# Side-chain swaps in a nanobody against a Xenorhabdus DUF2591 protein

The starting design was a 120-residue nanobody set against a DUF2591 domain-containing protein from Xenorhabdus, possibly a single domain of it. Structures were modelled, and every binding outcome is a prediction drawn from the modelled interface rather than a measurement.

Target: MKLKTSELTGQALDWAVAKSIGLPAIVTPFGNLIIKGMEDYTPSTDWAQCGQLIDTYLIELNNHVTSENEVEHWATCMDEYIYGSTALEAACRIVVHVKLGDEIEIPDELVEGV

Starting design: DVQLVESGGGLVQAGGSLGLSCAASGTIFSNSAMGWYRQAPGKQREMVATSYPLGLISYADSAKGRFTISRDNAKNTVYLQMNSLKPEDTAVYYCNYYYAVNPYEEEEYWGQGTQVTVSS

Folding the sequences together gives this model.
Amino acid sequence: MKLKTSELTGQALDWAVAKSIGLPAIVTPFGNLIIKGMEDYTPSTDWAQCGQLIDTYLIELNNHVTSENEVEHWATCMDEYIYGSTALEAACRIVVHVKLGDEIEIPDELVEGV
Amino acid sequence: DVQLVESGGGLVQAGGSLGLSCAASGTIFSNSAMGWYRQAPGKQREMVATSYPLGLISYADSAKGRFTISRDNAKNTVYLQMNSLKPEDTAVYYCNYYYAVNPYEEEEYWGQGTQVTVSS
Repeated sequence: MKLKTSELTGQALDWAVAKSIGLPAIVTPFGNLIIKGMEDYTPSTDWAQCGQLIDTYLIELNNHVTSENEVEHWATCMDEYIYGSTALEAACRIVVHVKLGDEIEIPDELVEGV
Repeated sequence: DVQLVESGGGLVQAGGSLGLSCAASGTIFSNSAMGWYRQAPGKQREMVATSYPLGLISYADSAKGRFTISRDNAKNTVYLQMNSLKPEDTAVYYCNYYYAVNPYEEEEYWGQGTQVTVSS
């Protein structure tokens, strides 16, 4: 399924990050993401895993409180930017954006099941 | 497109040390995963240590604290320093190379293996 990078969440986003950096990602028939020889890879929710991305790609993390008291998050890399619902989601999305572009083909197992 | 040549295997006494190396040749990328797997007689091949892109490293529980993987991208070579060797470390050790060509296409290569024998 082709999805916009700005709309990636959860395991689909984690998969796209793994592919962006060349990890040996395996998708099970039940939609589980596995990295061969590694424990769980969830940079979209794990600060330690995302921290290596931030450091490697020199990602800037930004936020703003809206007039509705909501927090907006965005990440910047190589003069590109992308929003996320969290700082980690924004950081992961900007990695995918700069490495793979605005759209990516996601394995149906990671998006089907709804 | 990738050939892997392991060296450094042999016979060693329990408690001893041994260093393995694996030289990769052909079309080699620094953003690849390279690592070591082993297979003992009657057992399935298992991961021992892997060096991933971005400096990520994983060890099997049996290797933690005794084995150290390192990588020299200038030489396209991965090393496994094995210390405090035990008879149960006896196996054929295989070098593995993994590269994601794009998000949907992957390449994986294996060396022919090097025998490590730890005598008690």

Residues are numbered sequentially along each chain, not by an antibody scheme. In CDR2, Y52, P53, L54 and L56 covered a largely nonpolar target surface formed by I21, L23, P24, M38, Q52 and T56. In CDR3, Y98 lay on the target's L23 and P24, Y104 reached its W15 and E105, and E106 and E108 formed salt bridges with its K19 and K36. Framework residues Y37 and M47 rested against the target's K36 and G37. Every swap below is in the binder.

## The CDR1 edge and the target's K36–M38 loop

In the N31K variant, predicted recognition of the target about equalled that of the starting design, which remained the running best. N31, in CDR1, had only grazed the target's I21 and G22, and lysine grazed G22 alone. So peripheral a side chain probably had little to gain or lose.

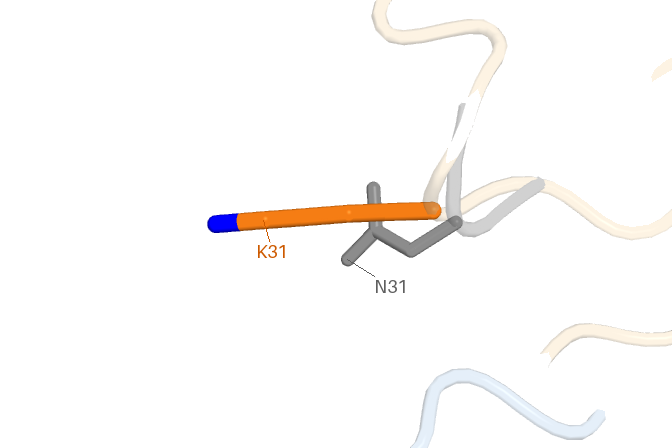
N31K, with the old side chain gray and the new one orange; target residues, blue in these close-ups, are too distant to be drawn here. Each close-up shows one of several predicted models, with close polar atoms joined by dashes; some don't hold up in repeat predictions, and the text doesn't count them.

S58Y made the nanobody a worse binder in the model and was dropped. The CDR2 serine had hydrogen-bonded to the backbone of target G37. Tyrosine gave that up to lie against target M38, while binder L56 lost its own contact with M38. The ring seemed to displace a neighbour rather than add to the interface.

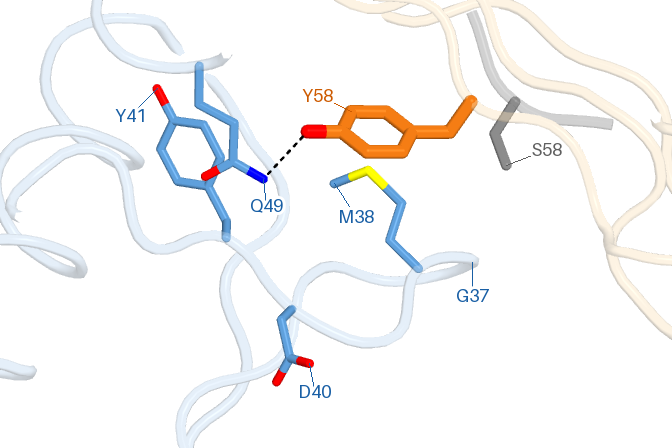
S58Y beside target G37, M38, D40, Y41 and Q49.

The Y52Q variant was predicted to bind better and became the running best. Like tyrosine, glutamine at this CDR2 position touched target L23 and P24 and hydrogen-bonded to the K36 backbone, though it no longer reached M38. Binder T50 now met target G37 and bonded to its backbone, replacing S58 in that role. A slimmer polar side chain may have let this loop settle closer.

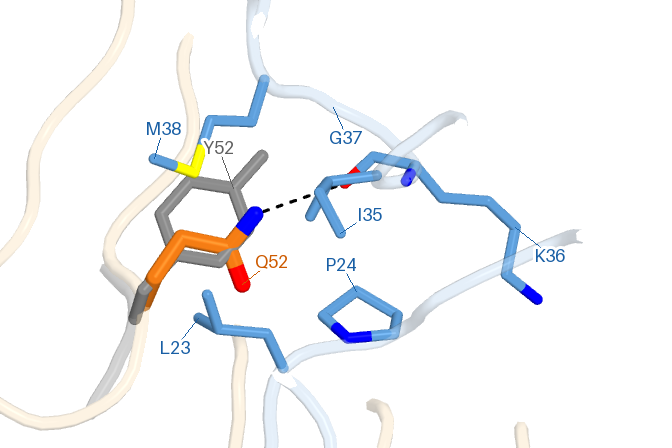
Y52Q among target L23, P24 and I35 through M38.

In the Q52M+Y98W+Y104D variant, predicted recognition was far poorer than in the running best, so none of the swaps was kept. Methionine touched more of the target's loop but could not keep the hydrogen bond to the K36 backbone. In CDR3, tryptophan retained tyrosine's contacts with target L23 and P24, whereas aspartate 104 lost hold of target E105, perhaps through charge repulsion. Binder A100 and P103 also lost contacts. No single swap could be blamed.

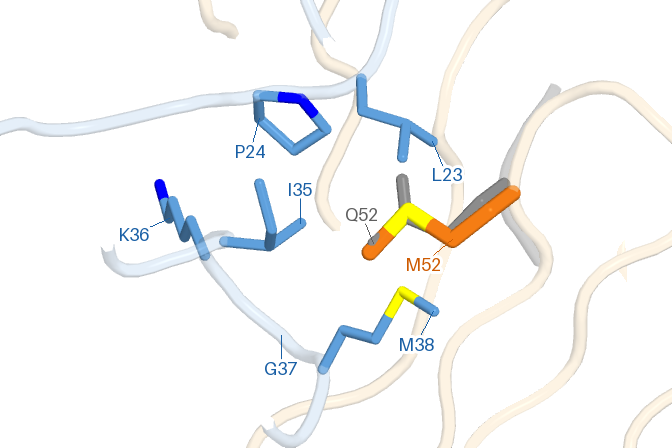
Q52M among target L23, P24 and I35 through M38.

## The CDR2 tip and the target's helices

L54F made modelled binding far worse and was set aside. Leucine had sat against target I21 and T56, and phenylalanine kept both while adding Y57. These contacts did not explain the loss.

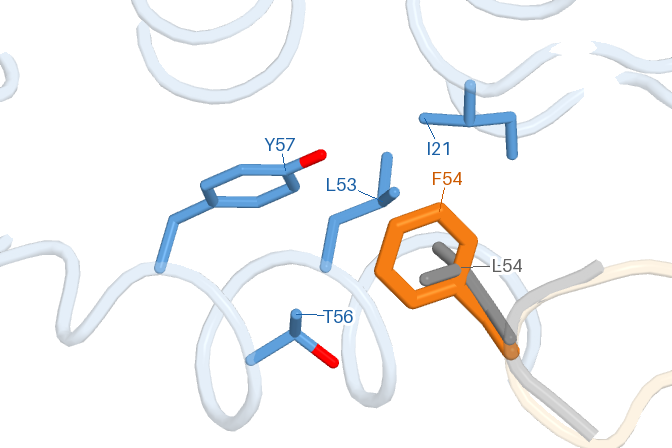
L54F against target I21, L53, T56 and Y57.

The P53D variant was predicted to bind far worse and was discarded. Proline had rested on target L23, and with aspartate the nanobody could not be placed reliably at all. A charge beside that leucine, or the loss of proline's backbone rigidity, could have been responsible.

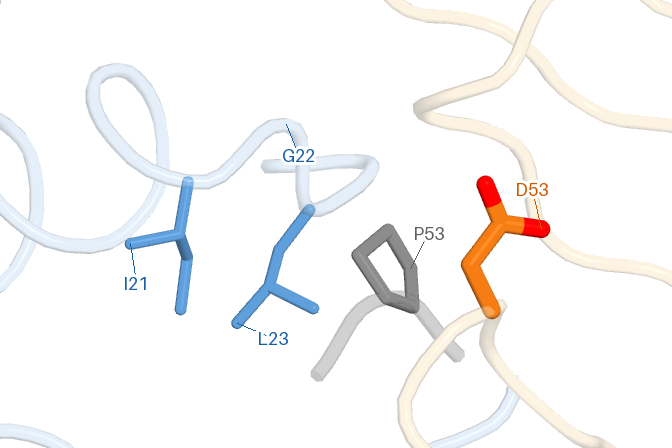
P53D, laid onto the earlier design's pose, near target I21, G22 and L23.

## CDR3 around the target's K36

In the E108N variant, predicted recognition was poorer than in the running best, and glutamate stayed. Its salt bridge with target K36 gave way to a faint contact from the shorter, neutral asparagine, suggesting that the charge pair had been useful.

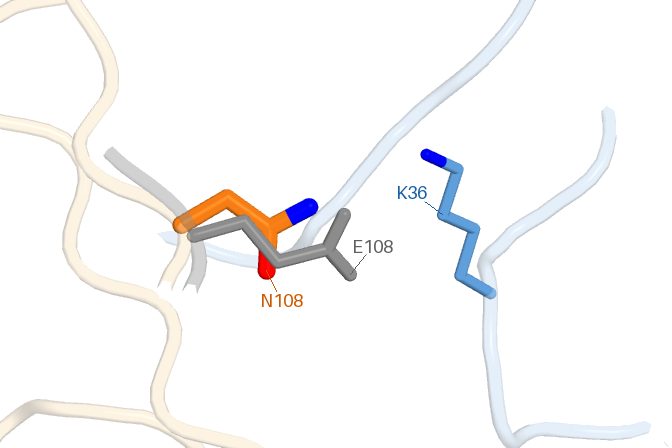
E108N beside target K36.

Y98W on its own made modelled binding better and was carried forward. Tyrosine had lain on target L23 and P24. With tryptophan the pose shifted, and the larger ring spanned P24, I26, I35 and K36, plausibly burying more nonpolar surface. Binder N31 gained contact with target G22, A100 moved from G22 to P24, and P103 reached W15. Binder M47 left target G37, and D61 moved away from the like-charged target E39. The earlier loss with the triple swap therefore probably reflected the other swaps or their combination.

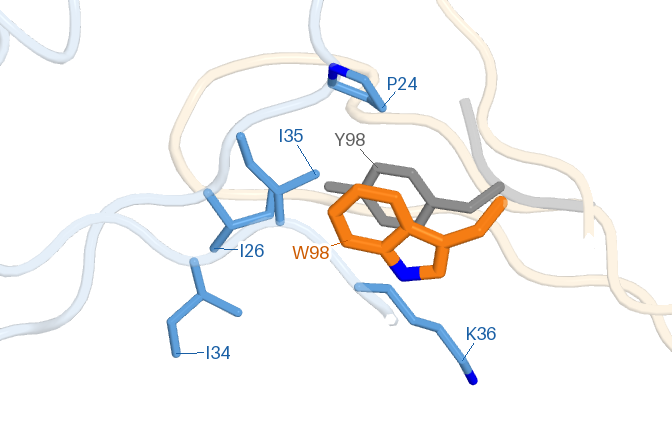
Y98W, with the old binder laid onto the new pose, among target P24, I26, I34, I35 and K36.

## The CDR2 tip and nearby positions

The P53I variant was predicted to bind far worse and was not kept. Proline now nestled against target G22, L23 and P24, whereas isoleucine only brushed G22. With a nonpolar replacement faring as badly as a charged one, proline's shape and backbone constraint seemed the likelier requirement.

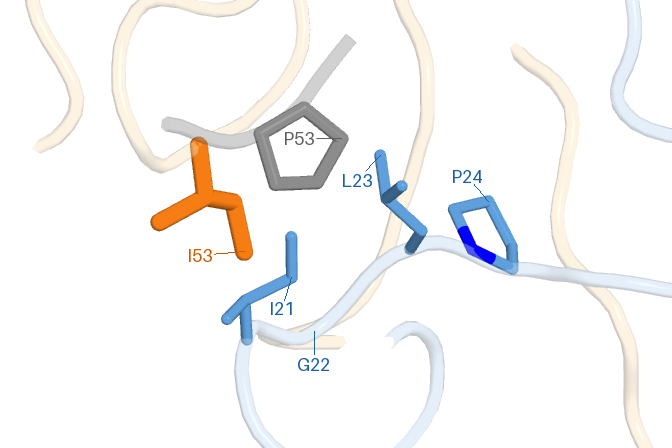
P53I near target I21, G22, L23 and P24.

In the L54F variant, now built on the design carrying W98, predicted recognition improved over the running best, and the swap was kept. Leucine had been touching only target I21. Phenylalanine reached I21, Q52, L53, T56 and Y57 on the target's helices, while binder L56 traded target Q52 for M38. The same swap had been heavily penalized before Y98W, so the shifted pose may have given the ring a better approach to this patch.

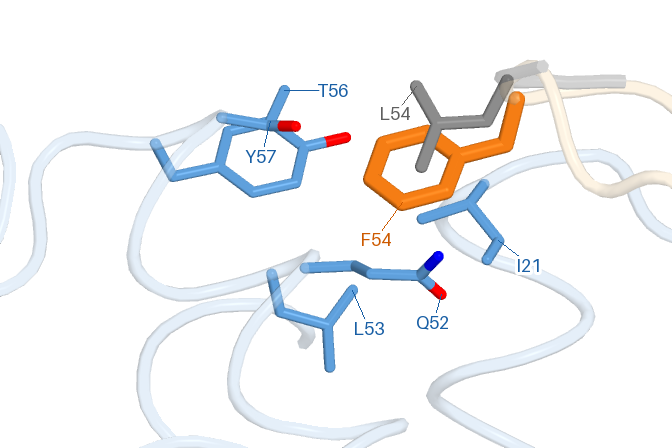
L54F among target I21, Q52, L53, T56 and Y57.

N96F left modelled binding about the same and was not adopted. At the base of CDR3, asparagine had skimmed target K36, and phenylalanine found no lasting partner. Binder E106 gained a salt bridge to K36, while W98 lost contact with target P24 and E108 with K36. These changes may have cancelled out.

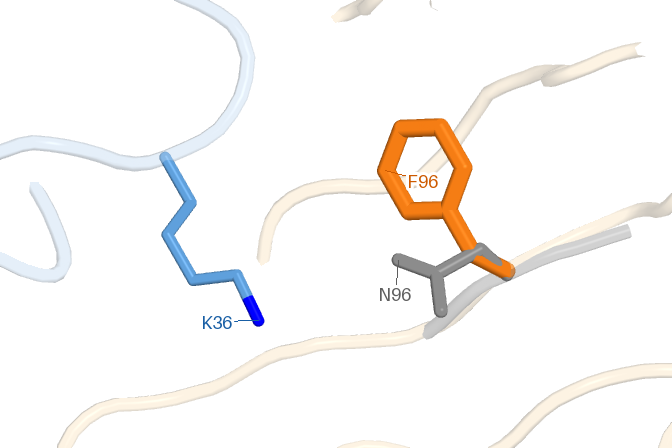
N96F near target K36.

The N31D variant was predicted to bind about the same, so asparagine stayed. Both side chains lay against target G22. Neither charge had now mattered here, consistent with an edge position lacking a charged partner.

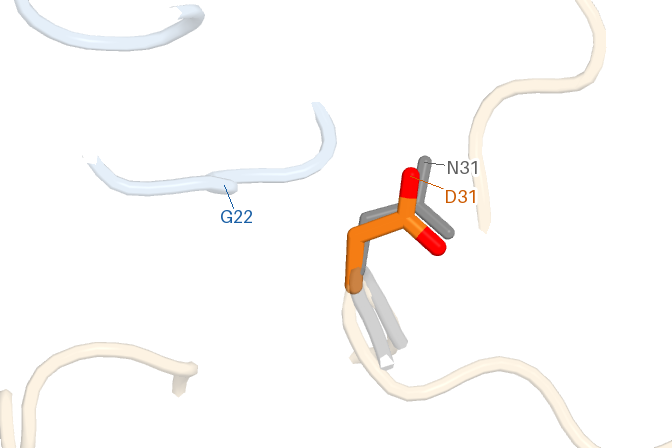
N31D beside target G22.

## The CDR3 tip and the CDR2 flank

In the L56I+P103D+E106T variant, predicted recognition improved over the running best, and all three swaps were carried forward. Isoleucine kept leucine's contacts with target L23 and M38. Aspartate 103 preserved proline's contacts with target W15 and P107 and the backbone hydrogen bond to V27, and added a salt bridge to K19. Threonine 106 only skimmed target I26, where glutamate had rested. Elsewhere, binder Y37 and N96 gained hydrogen bonds to target K36 and S58 met M38, though E108 fitted less closely against K36. The new salt bridge was a plausible contributor, but no variant isolated it.

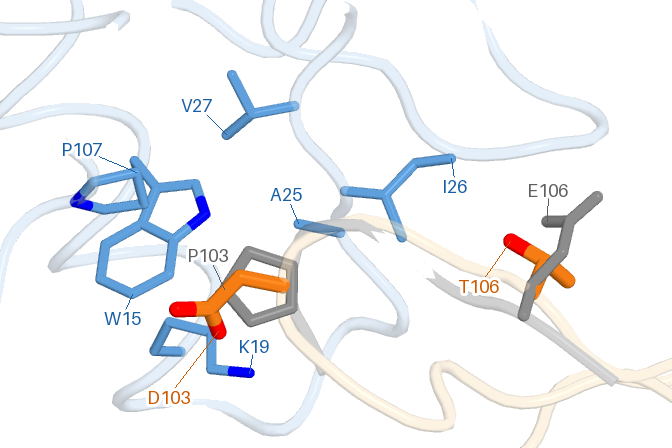
P103D and E106T near target W15, K19, A25, I26, V27 and P107.

I56T+D103E+Y104N made modelled binding far worse and was dropped. Threonine held target M38 but lost L23. The longer glutamate kept aspartate's other contacts but missed the salt bridge to target K19. Asparagine replaced tyrosine's contacts with target V27 and E109, including a hydrogen bond to E109, with a bond to the V27 backbone. Binder Y37 and W98 also lost hydrogen bonds to target K36, and S58 left M38. The damage could not be assigned to one swap.

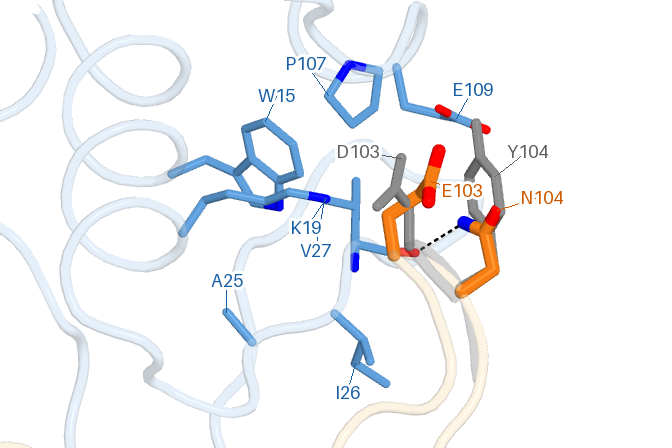
D103E and Y104N near target W15, K19, A25, I26, V27, P107 and E109.

The G55N variant was predicted to bind about the same and was not retained. Glycine and asparagine alike made only glancing contact with target Q52, so this CDR2 position probably pointed largely away from the interface.

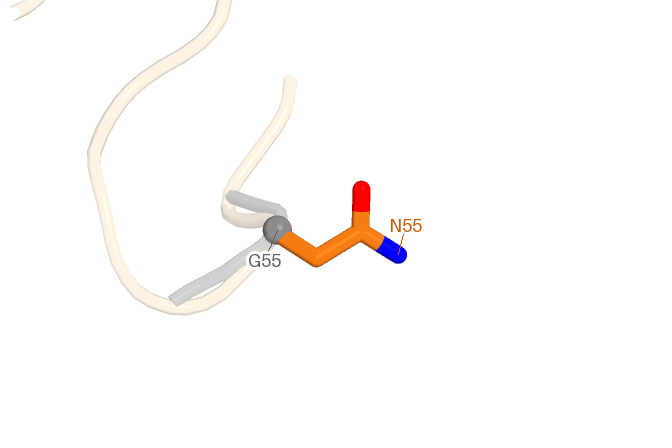
G55N, with no target residue close enough to be drawn.

In the Y104K variant, predicted recognition about equalled that of the running best, and tyrosine stayed. Lysine exchanged the ring's contact with target V27 and its hydrogen bond to E109 for a salt bridge to E109, while binder Y37 lost its bond to target K36. The charge pair apparently made up for what was lost.

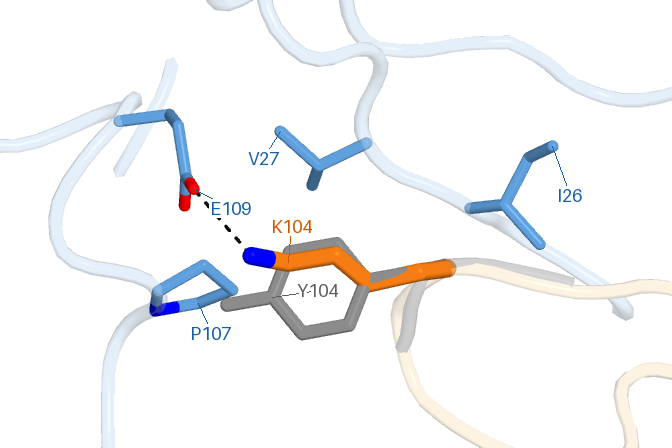
Y104K near target I26, V27, P107 and E109.

I56P made modelled binding worse and was dropped. Proline still touched target L23 and M38, but binder P53 lost target G22, and F54 lost target Q52 and L53. The backbone constraint probably bent CDR2 enough to loosen its neighbours.

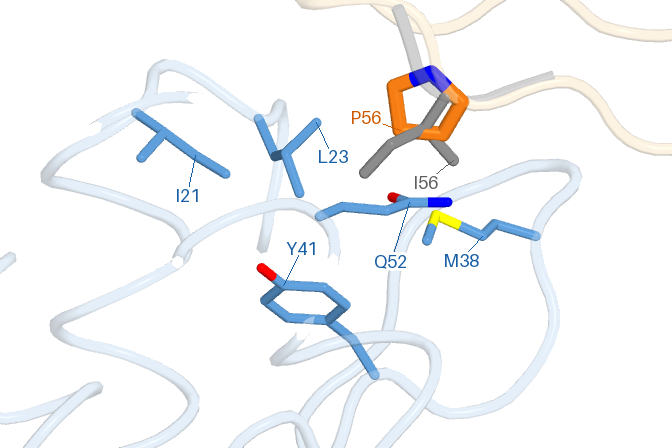
I56P among target I21, L23, M38, Y41 and Q52.

## What the predictions favor

The best design carried Y52Q+L54F+L56I+Y98W+P103D+E106T. It was predicted to bind far better than the starting design, with a confidently modelled interface.

Best design: DVQLVESGGGLVQAGGSLGLSCAASGTIFSNSAMGWYRQAPGKQREMVATSQPFGIISYADSAKGRFTISRDNAKNTVYLQMNSLKPEDTAVYYCNYWYAVNDYETEEYWGQGTQVTVSS

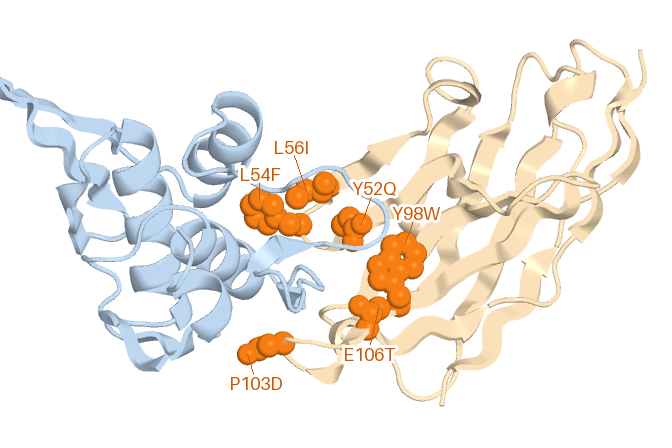
The whole complex, with the target pale blue, the binder pale orange and side chains that differ from the start as orange spheres.

The predictions favor a shaped nonpolar face on CDR2: proline at 53 against the target's G22–P24 loop, an aliphatic residue at 56 over its L23 and M38, and phenylalanine at 54 on its helices. That phenylalanine helped only once tryptophan at 98 had shifted the pose.

Around target K36, they favor polar partners: glutamine at 52 and tryptophan at 98 bonding to its backbone, and glutamate at 108 pairing with its charge. At the CDR3 tip, aspartate at 103 suited target K19, though it was tested only alongside other swaps, and either tyrosine or lysine at 104 suited target E109.

Binder positions 31, 55 and 96 tolerated the swaps tried without predicted gain. The models argue against replacing P53, placing proline at 56 or a bulky ring at 58, and removing the charge at 108.